The target is 2-amino-4-hydroxy-6-hydroxymethyldihydropteridine pyrophosphokinase from Gammaproteobacteria.

Target sequence: MASPRRCYIGLGANLGDPADRVVQAMGWLDALPGTAGVARSSLYRSPPQGPQDQPDFCNAVCALDTALEPMALLDHLQALEQRAGRTRGEHWGPRTLDLDIISYDQRVVHHARLTLPHPWAHRRAFVLVPWLEIAPDACLPGLGAAREHLSAADRATVRPWSAASPSAGCA

Starting minibinder sequence: MTYKELSEKWIKKLDELFEKSRKEGTILPDIELYRFLYEMIKDFEKNGYNEKQAKKIHLVLTNKYREYKN

Folding the sequences together gives this model.
Amino acid sequence: MASPRRCYIGLGANLGDPADRVVQAMGWLDALPGTAGVARSSLYRSPPQGPQDQPDFCNAVCALDTALEPMALLDHLQALEQRAGRTRGEHWGPRTLDLDIISYDQRVVHHARLTLPHPWAHRRAFVLVPWLEIAPDACLPGLGAAREHLSAADRATVRPWSAASPSAGCA
Amino acid sequence: MTYKELSEKWIKKLDELFEKSRKEGTILPDIELYRFLYEMIKDFEKNGYNEKQAKKIHLVLTNKYREYKN
């Protein structure tokens, strides 16, 4: 029995009901073999990258303790992404759920299918904001504290999911 | 700089690191490759290339490192 390792998973969706999708996916992650959910961030809204005419993304981060090795974890995440696409049916675009391994303990991995820590996490406020909510001391090996990569300007691009709701009058 | 010029720049930088480590009888550690790739990604972004484009060269350099260690 391998000892569980702390990992952080980034979640994103922008099709259908993305908040429900993200919450559903957190439940799927908690149910992975040899895995226990430890913490979930709040849900956040961020603008789409590139074309403006896409819906906003719902983003979150969760913490897991898992006995799955990094490549096995990746295989499970990819299977969950496929499951989410099949659930959405044929008419929707490319993907209804993105799952990324942000970090896996202190490991640095350079595999053809997986780079750890995630090479883009330091550039993504929609990753850093929810990640730092549940892991204020998060660190990127070789790059220092994760909070040092989040500028005030970038933080402002990411808001609580409910803040941009058409029902904002109800708070 | 064009995509090709940037790619050649970073490939050359990595080859120089490999040569330096060979002369010193050492192996470039995984963490140093991670830091190297981090700086490369920033340079591509500053030159206007998107994540998909940067992923292509990232894979090329990761494969070069795996062959170097071989």

All structures and binding effects described here are computational predictions, not laboratory measurements.

Q: What does D30Q, in the binder's second helix, do to the starting design?

A: It is predicted to be deleterious. The substitution replaces a short, negatively charged side chain with a longer, neutral amide. Neither version of the binder can be placed reliably on the target, so there are no trustworthy contacts to explain the difference. The starting design remains the baseline, the best design so far and the one on which the next variant is built.

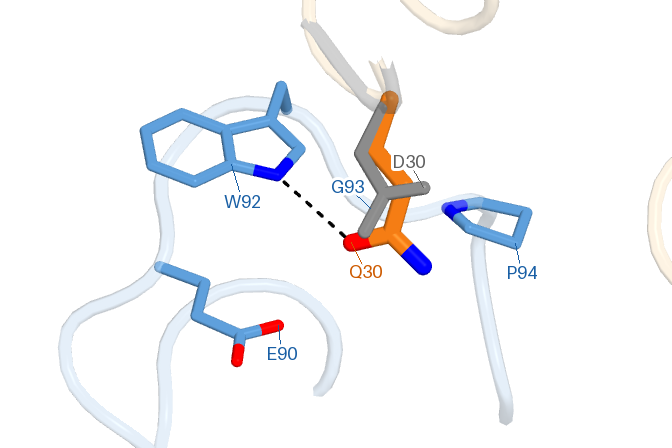
D30Q near target E90, W92, G93 and P94, with the old binder laid onto the new pose, the old side chain in gray, the new one in orange and target residues in blue. In every panel, a dashed line is a polar contact in that particular model; only those that persist from model to model count as bonds in the text.

Q: How does D30Y/Y38R, a pair of substitutions in the second helix, compare?

A: The pair brings a predicted loss. It puts an aromatic ring in place of the acid at position 30 and a positive charge in place of the ring at position 38. The binder's placement is still uncertain, and the loss cannot be assigned to either substitution alone. Neither is kept.

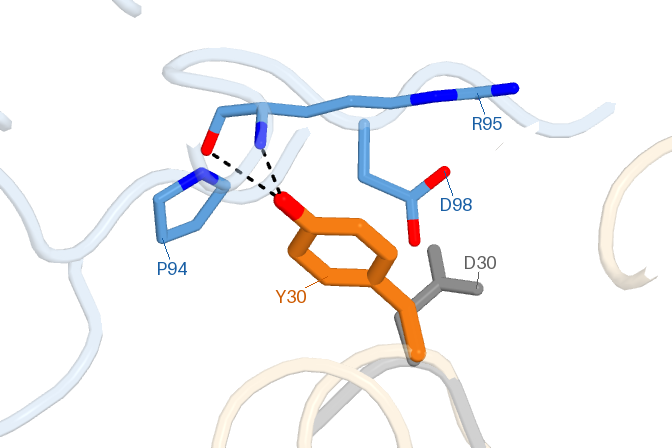
D30Y with target P94, R95 and D98, the old binder laid onto the new pose.

Q: What happens with E51L, in the third helix?

A: E51L is predicted to be deleterious. Leucine suits a helix well, but it has none of glutamate's ability to form hydrogen bonds or salt bridges through its side chain. With no dependable model of the complex before or after, it is unclear whether that matters here. The baseline keeps E51.

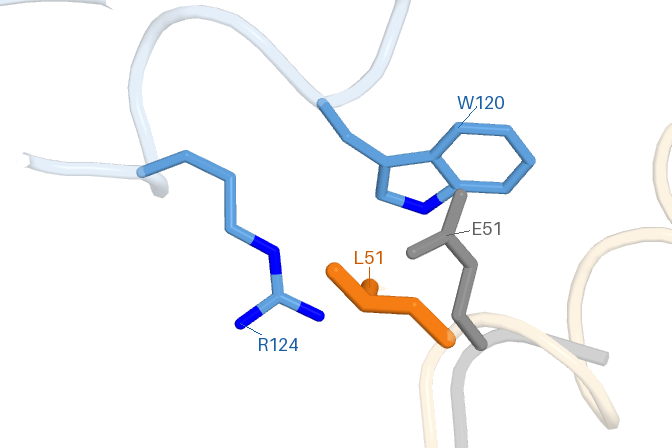
E51L with target W120 and R124.

Q: And T62V, further along the third helix?

A: This variant gives a large predicted gain. The binder now settles into a defined position, with V62 resting against target H110, which lies in a strand.

Threonine and valine are nearly the same shape, but valine has a methyl group where threonine has a hydroxyl. A hydroxyl is costly to bury without a hydrogen-bonding partner, so a fully nonpolar side chain may sit more comfortably against the histidine ring. That is an inference, since there is no reliable T62 complex for comparison. The T62V variant becomes the baseline.

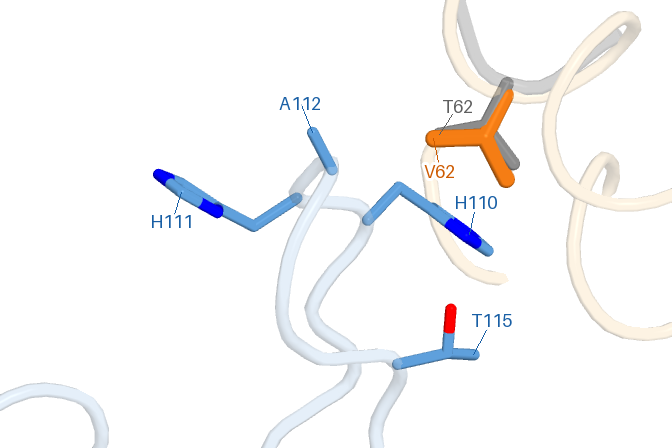
T62V with target H110, H111, A112 and T115.

Q: With V62 in place, what is the effect of L33M in the second helix?

A: L33M is predicted to be beneficial. Both the old leucine and the new methionine lie against target H110, and in the variant the binder's R66 also makes contact with target H111. Methionine is unbranched and more flexible than leucine, so it may mold better around H110 and let the neighboring helix settle closer to the target. M33 joins V62 in the baseline.

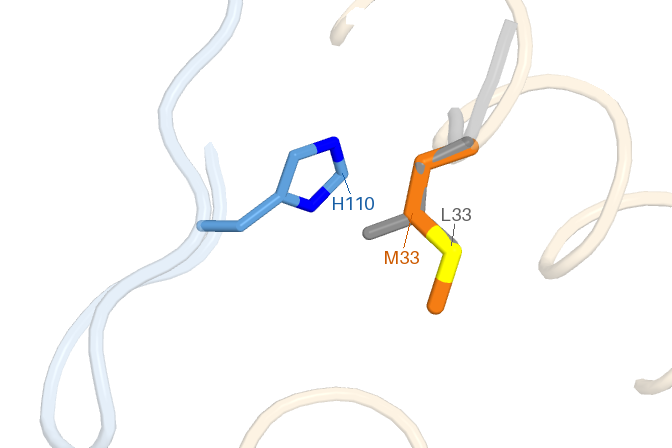
L33M with target H110.

Q: What about N50S, in the loop between the second and third helices?

A: The prediction is essentially unchanged. Neither asparagine nor serine touches the target consistently from this position. Both are small, polar and common in loops, so the exchange probably matters little to the binder's own fold either. N50 stays.

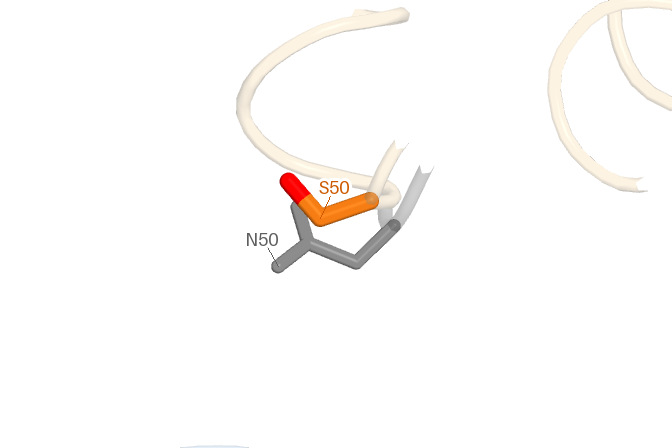
N50S, with no target residue close enough to be drawn.

Q: How does the design respond to I31V in the second helix?

A: The substitution is predicted to be neutral. Binder I31 lies against P141 and G142 in a target loop, while valine, one carbon smaller, keeps only the contact with P141. Elsewhere, binder Y38 gains a hydrogen bond to target H149, and binder I41 loses touch with target H122. These changes may offset one another, or a hydrophobic contact with the proline may be most of what position 31 needs. The baseline retains isoleucine.

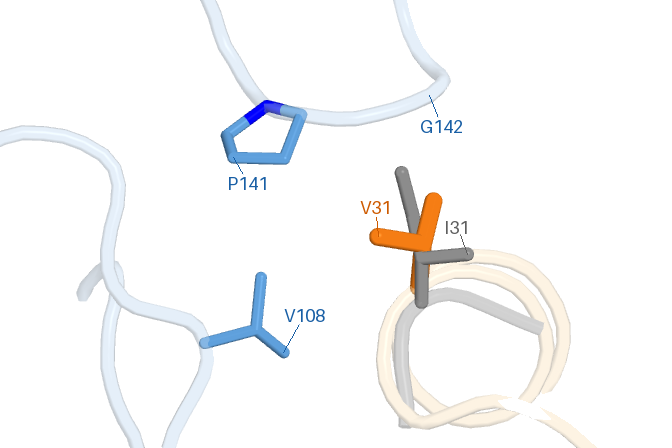
I31V with target V108, P141 and G142.

Q: What does K55R do in the third helix?

A: It makes no appreciable difference to predicted binding. Binder K55 leans against target W120, with its positive charge close to that of target R124. Arginine reproduces both features: it covers the tryptophan and still puts like charges near each other. With the chemistry so similar, an unchanged result makes sense, and K55R is not carried forward.

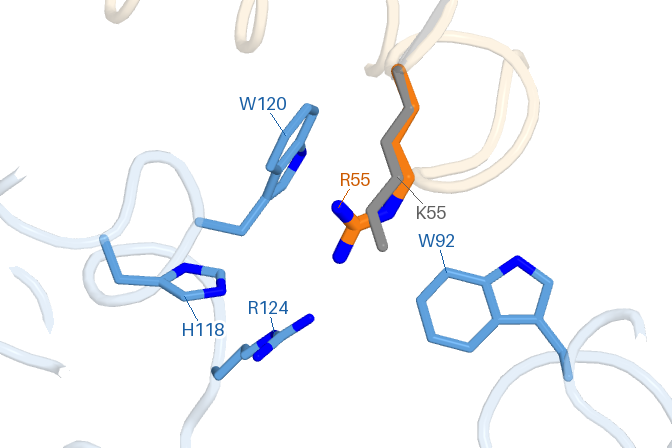
K55R with target W92, H118, W120 and R124.

Q: What comes of D30Y/R35M, both in the second helix?

A: The result is a large predicted loss, and the binder no longer has a well-defined position on the target. In the baseline, D30 sits against target V108 and H110 and has a backbone hydrogen bond with H110. Binder R35 lies over target G142 and hydrogen bonds to its backbone.

A bulky tyrosine may not fit where the small aspartate does, and methionine's side chain cannot donate the hydrogen bond that arginine's can. Either could be responsible. D30Y also appeared in the earlier unfavorable pair, but never alone, so its own effect is unresolved. Both substitutions are discarded.

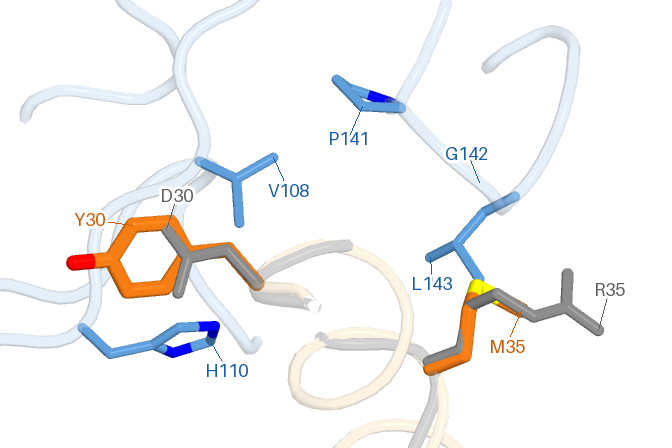
D30Y/R35M with target V108, H110, P141, G142 and L143, the variant laid onto the baseline's pose.

Q: How does E51F fare in the third helix?

A: E51F is predicted to be strongly deleterious. The binder's glutamate forms a salt bridge with target R124, hydrogen bonds to target Q49 and rests against target W120. Phenylalanine keeps only the contact with W120.

The rest of the interface shifts too. Binder Y34, I41 and K55 lose their contacts with target H110, H122 and W120, respectively. Binder Y38 gains a hydrogen bond to target H149, while binder K42 and E45 come up against target R123 and W120, but these additions do not make up the difference. The likely lesson is that this site needs the carboxylate, which would also fit the earlier predicted loss with leucine. E51 is retained.

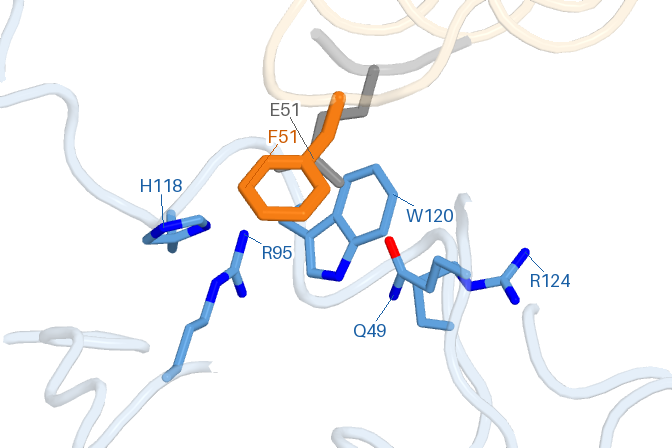
E51F with target Q49, R95, H118, W120 and R124.

Q: What is the outcome of R35H, in the second helix?

A: A predicted loss follows. Like arginine, histidine lies against target G142 and hydrogen bonds to its backbone, so the local contacts do not explain the result. Binder I41 does lose its contact with target H122, but that also happened in the neutral I31V variant. Arginine's longer reach may allow a better geometry, though this is only a guess. The baseline keeps R35.

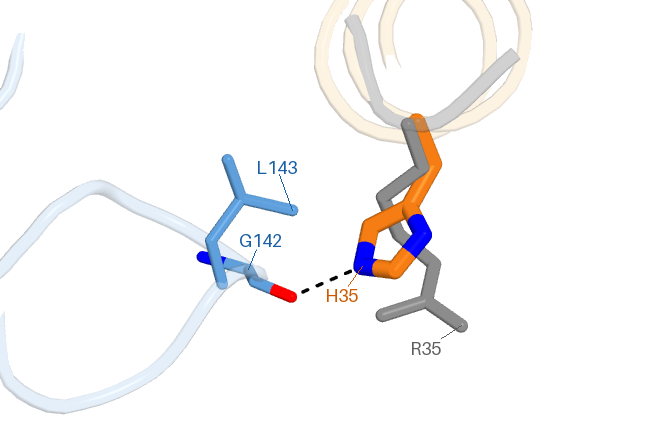
R35H with target G142 and L143.

Q: What happens when K55E/R66L is introduced into the third helix?

A: Together, the substitutions are predicted to be beneficial. E55 maintains the contact with target W120 while removing the positive charge that sat near target R124, although no new salt bridge appears. L66 lies against target H110 and H111, as the arginine did, but offers them a compact, nonpolar surface. Binder Y34 also picks up a contact with target T115.

Relief of charge repulsion would be consistent with the neutral K55R result, where the like charges remained. Better packing against the histidines is also plausible. No variant separates the two effects, so the credit belongs to the pair, and both substitutions enter the baseline.

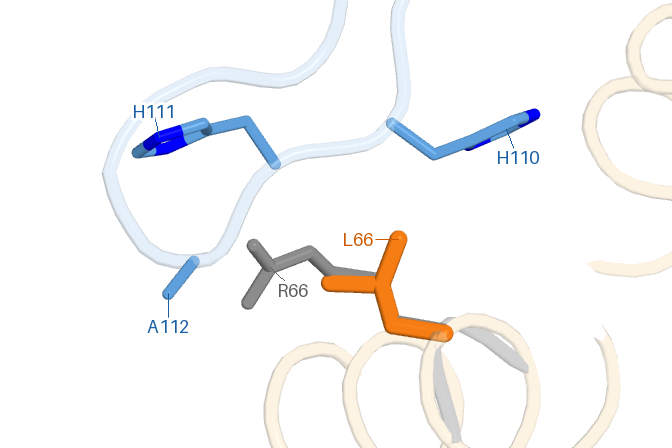
R66L with target H110, H111 and A112.

Q: What does E45R, near the end of the second helix, do?

A: This charge reversal produces a predicted loss. Binder E45 lies alongside target R123 and forms a salt bridge with it. The new arginine still touches R123, but the two charges are now both positive. Turning an attraction into a repulsion is the most direct explanation, and E45 stays.

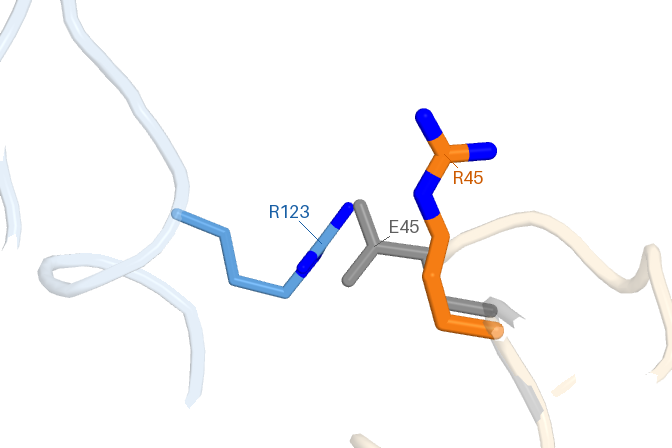
E45R with target R123.

Q: How does I31S compare with the baseline?

A: Serine here is predicted to be deleterious. It gives up isoleucine's contacts with target P141 and G142 and only grazes target V108. Valine, which still reached P141, was tolerated on an earlier baseline. Taken together, the results suggest that position 31 needs enough nonpolar bulk to cover the proline, and that serine is too small or too polar. I31 is kept.

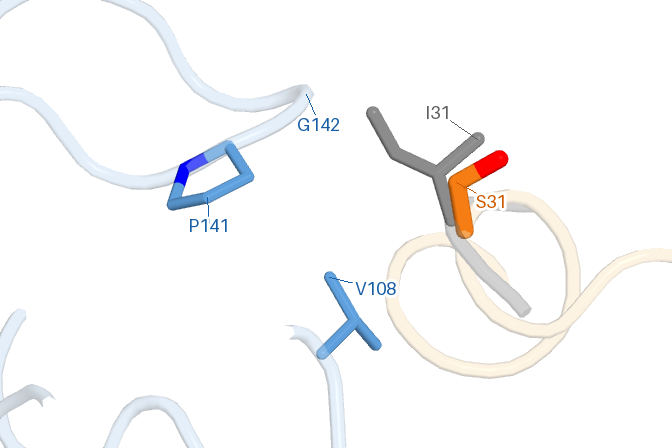
I31S with target V108, P141 and G142.

Q: And E8K, in the binder's first helix?

A: E8K is predicted to be neutral. Neither side chain makes a lasting contact with the target. This is the same kind of charge reversal as E45R, but with no target partner at hand it appears to have little consequence. The baseline is unchanged.

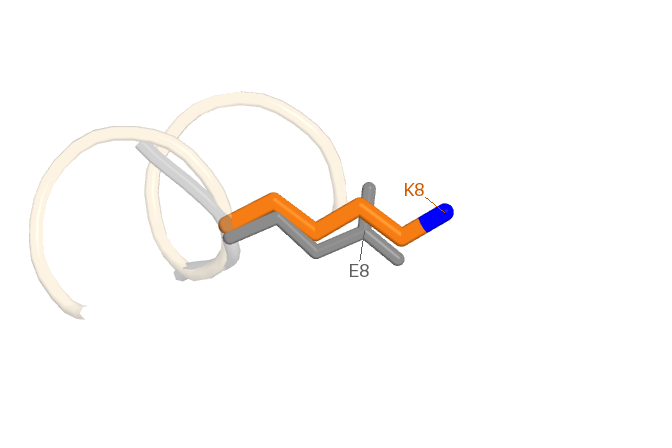
E8K, with no target residue close enough to be drawn.

The best design overall is L33M/K55E/T62V/R66L. It shows a large predicted gain over the starting design, and its interface is modelled with confidence.

Final sequence: MTYKELSEKWIKKLDELFEKSRKEGTILPDIEMYRFLYEMIKDFEKNGYNEKQAEKIHLVLVNKYLEYKN

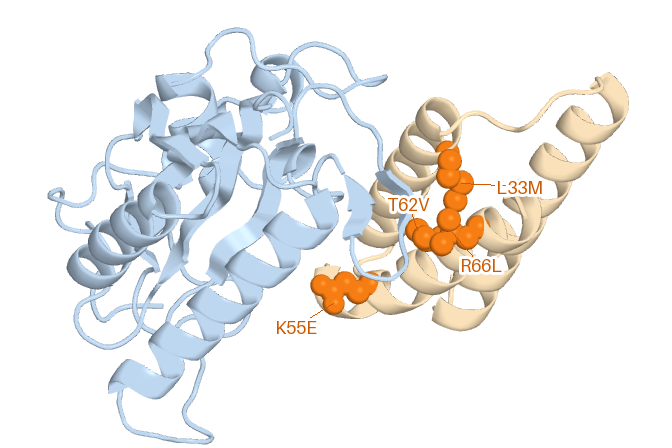
The final complex, with the target in pale blue, the binder in pale orange and the side chains that differ from the start as orange spheres.

The predictions favor a binder whose second and third helices surround target H110 with largely nonpolar side chains. Valine at 62 gives the clearest predicted gain, and methionine at 33 adds to it. Binder D30, Y34, Y65 and L66 complete this patch, with L66 supported only as part of a pair. At the target's P141 and G142 loop, the favored residues are isoleucine or valine at 31 and arginine at 35. Binder Y38, I41, H58 and L59 provide further packing across target A112, T115, P119, W120, H122, L143 and H149, though none was varied alone.

Around the target's arginines, the predictions favor acidic side chains: E45 for R123, and E51 for R124 and Q49. E55, against W120, fits that pattern but shares its evidence with L66. The choices to avoid are a positive charge at 45, a hydrophobic replacement at 51, serine at 31, histidine at 35, and tyrosine at 30 combined with methionine at 35. Positions 8 and 50, which lack consistent contact with the target, appear tolerant of the polar substitutions tried.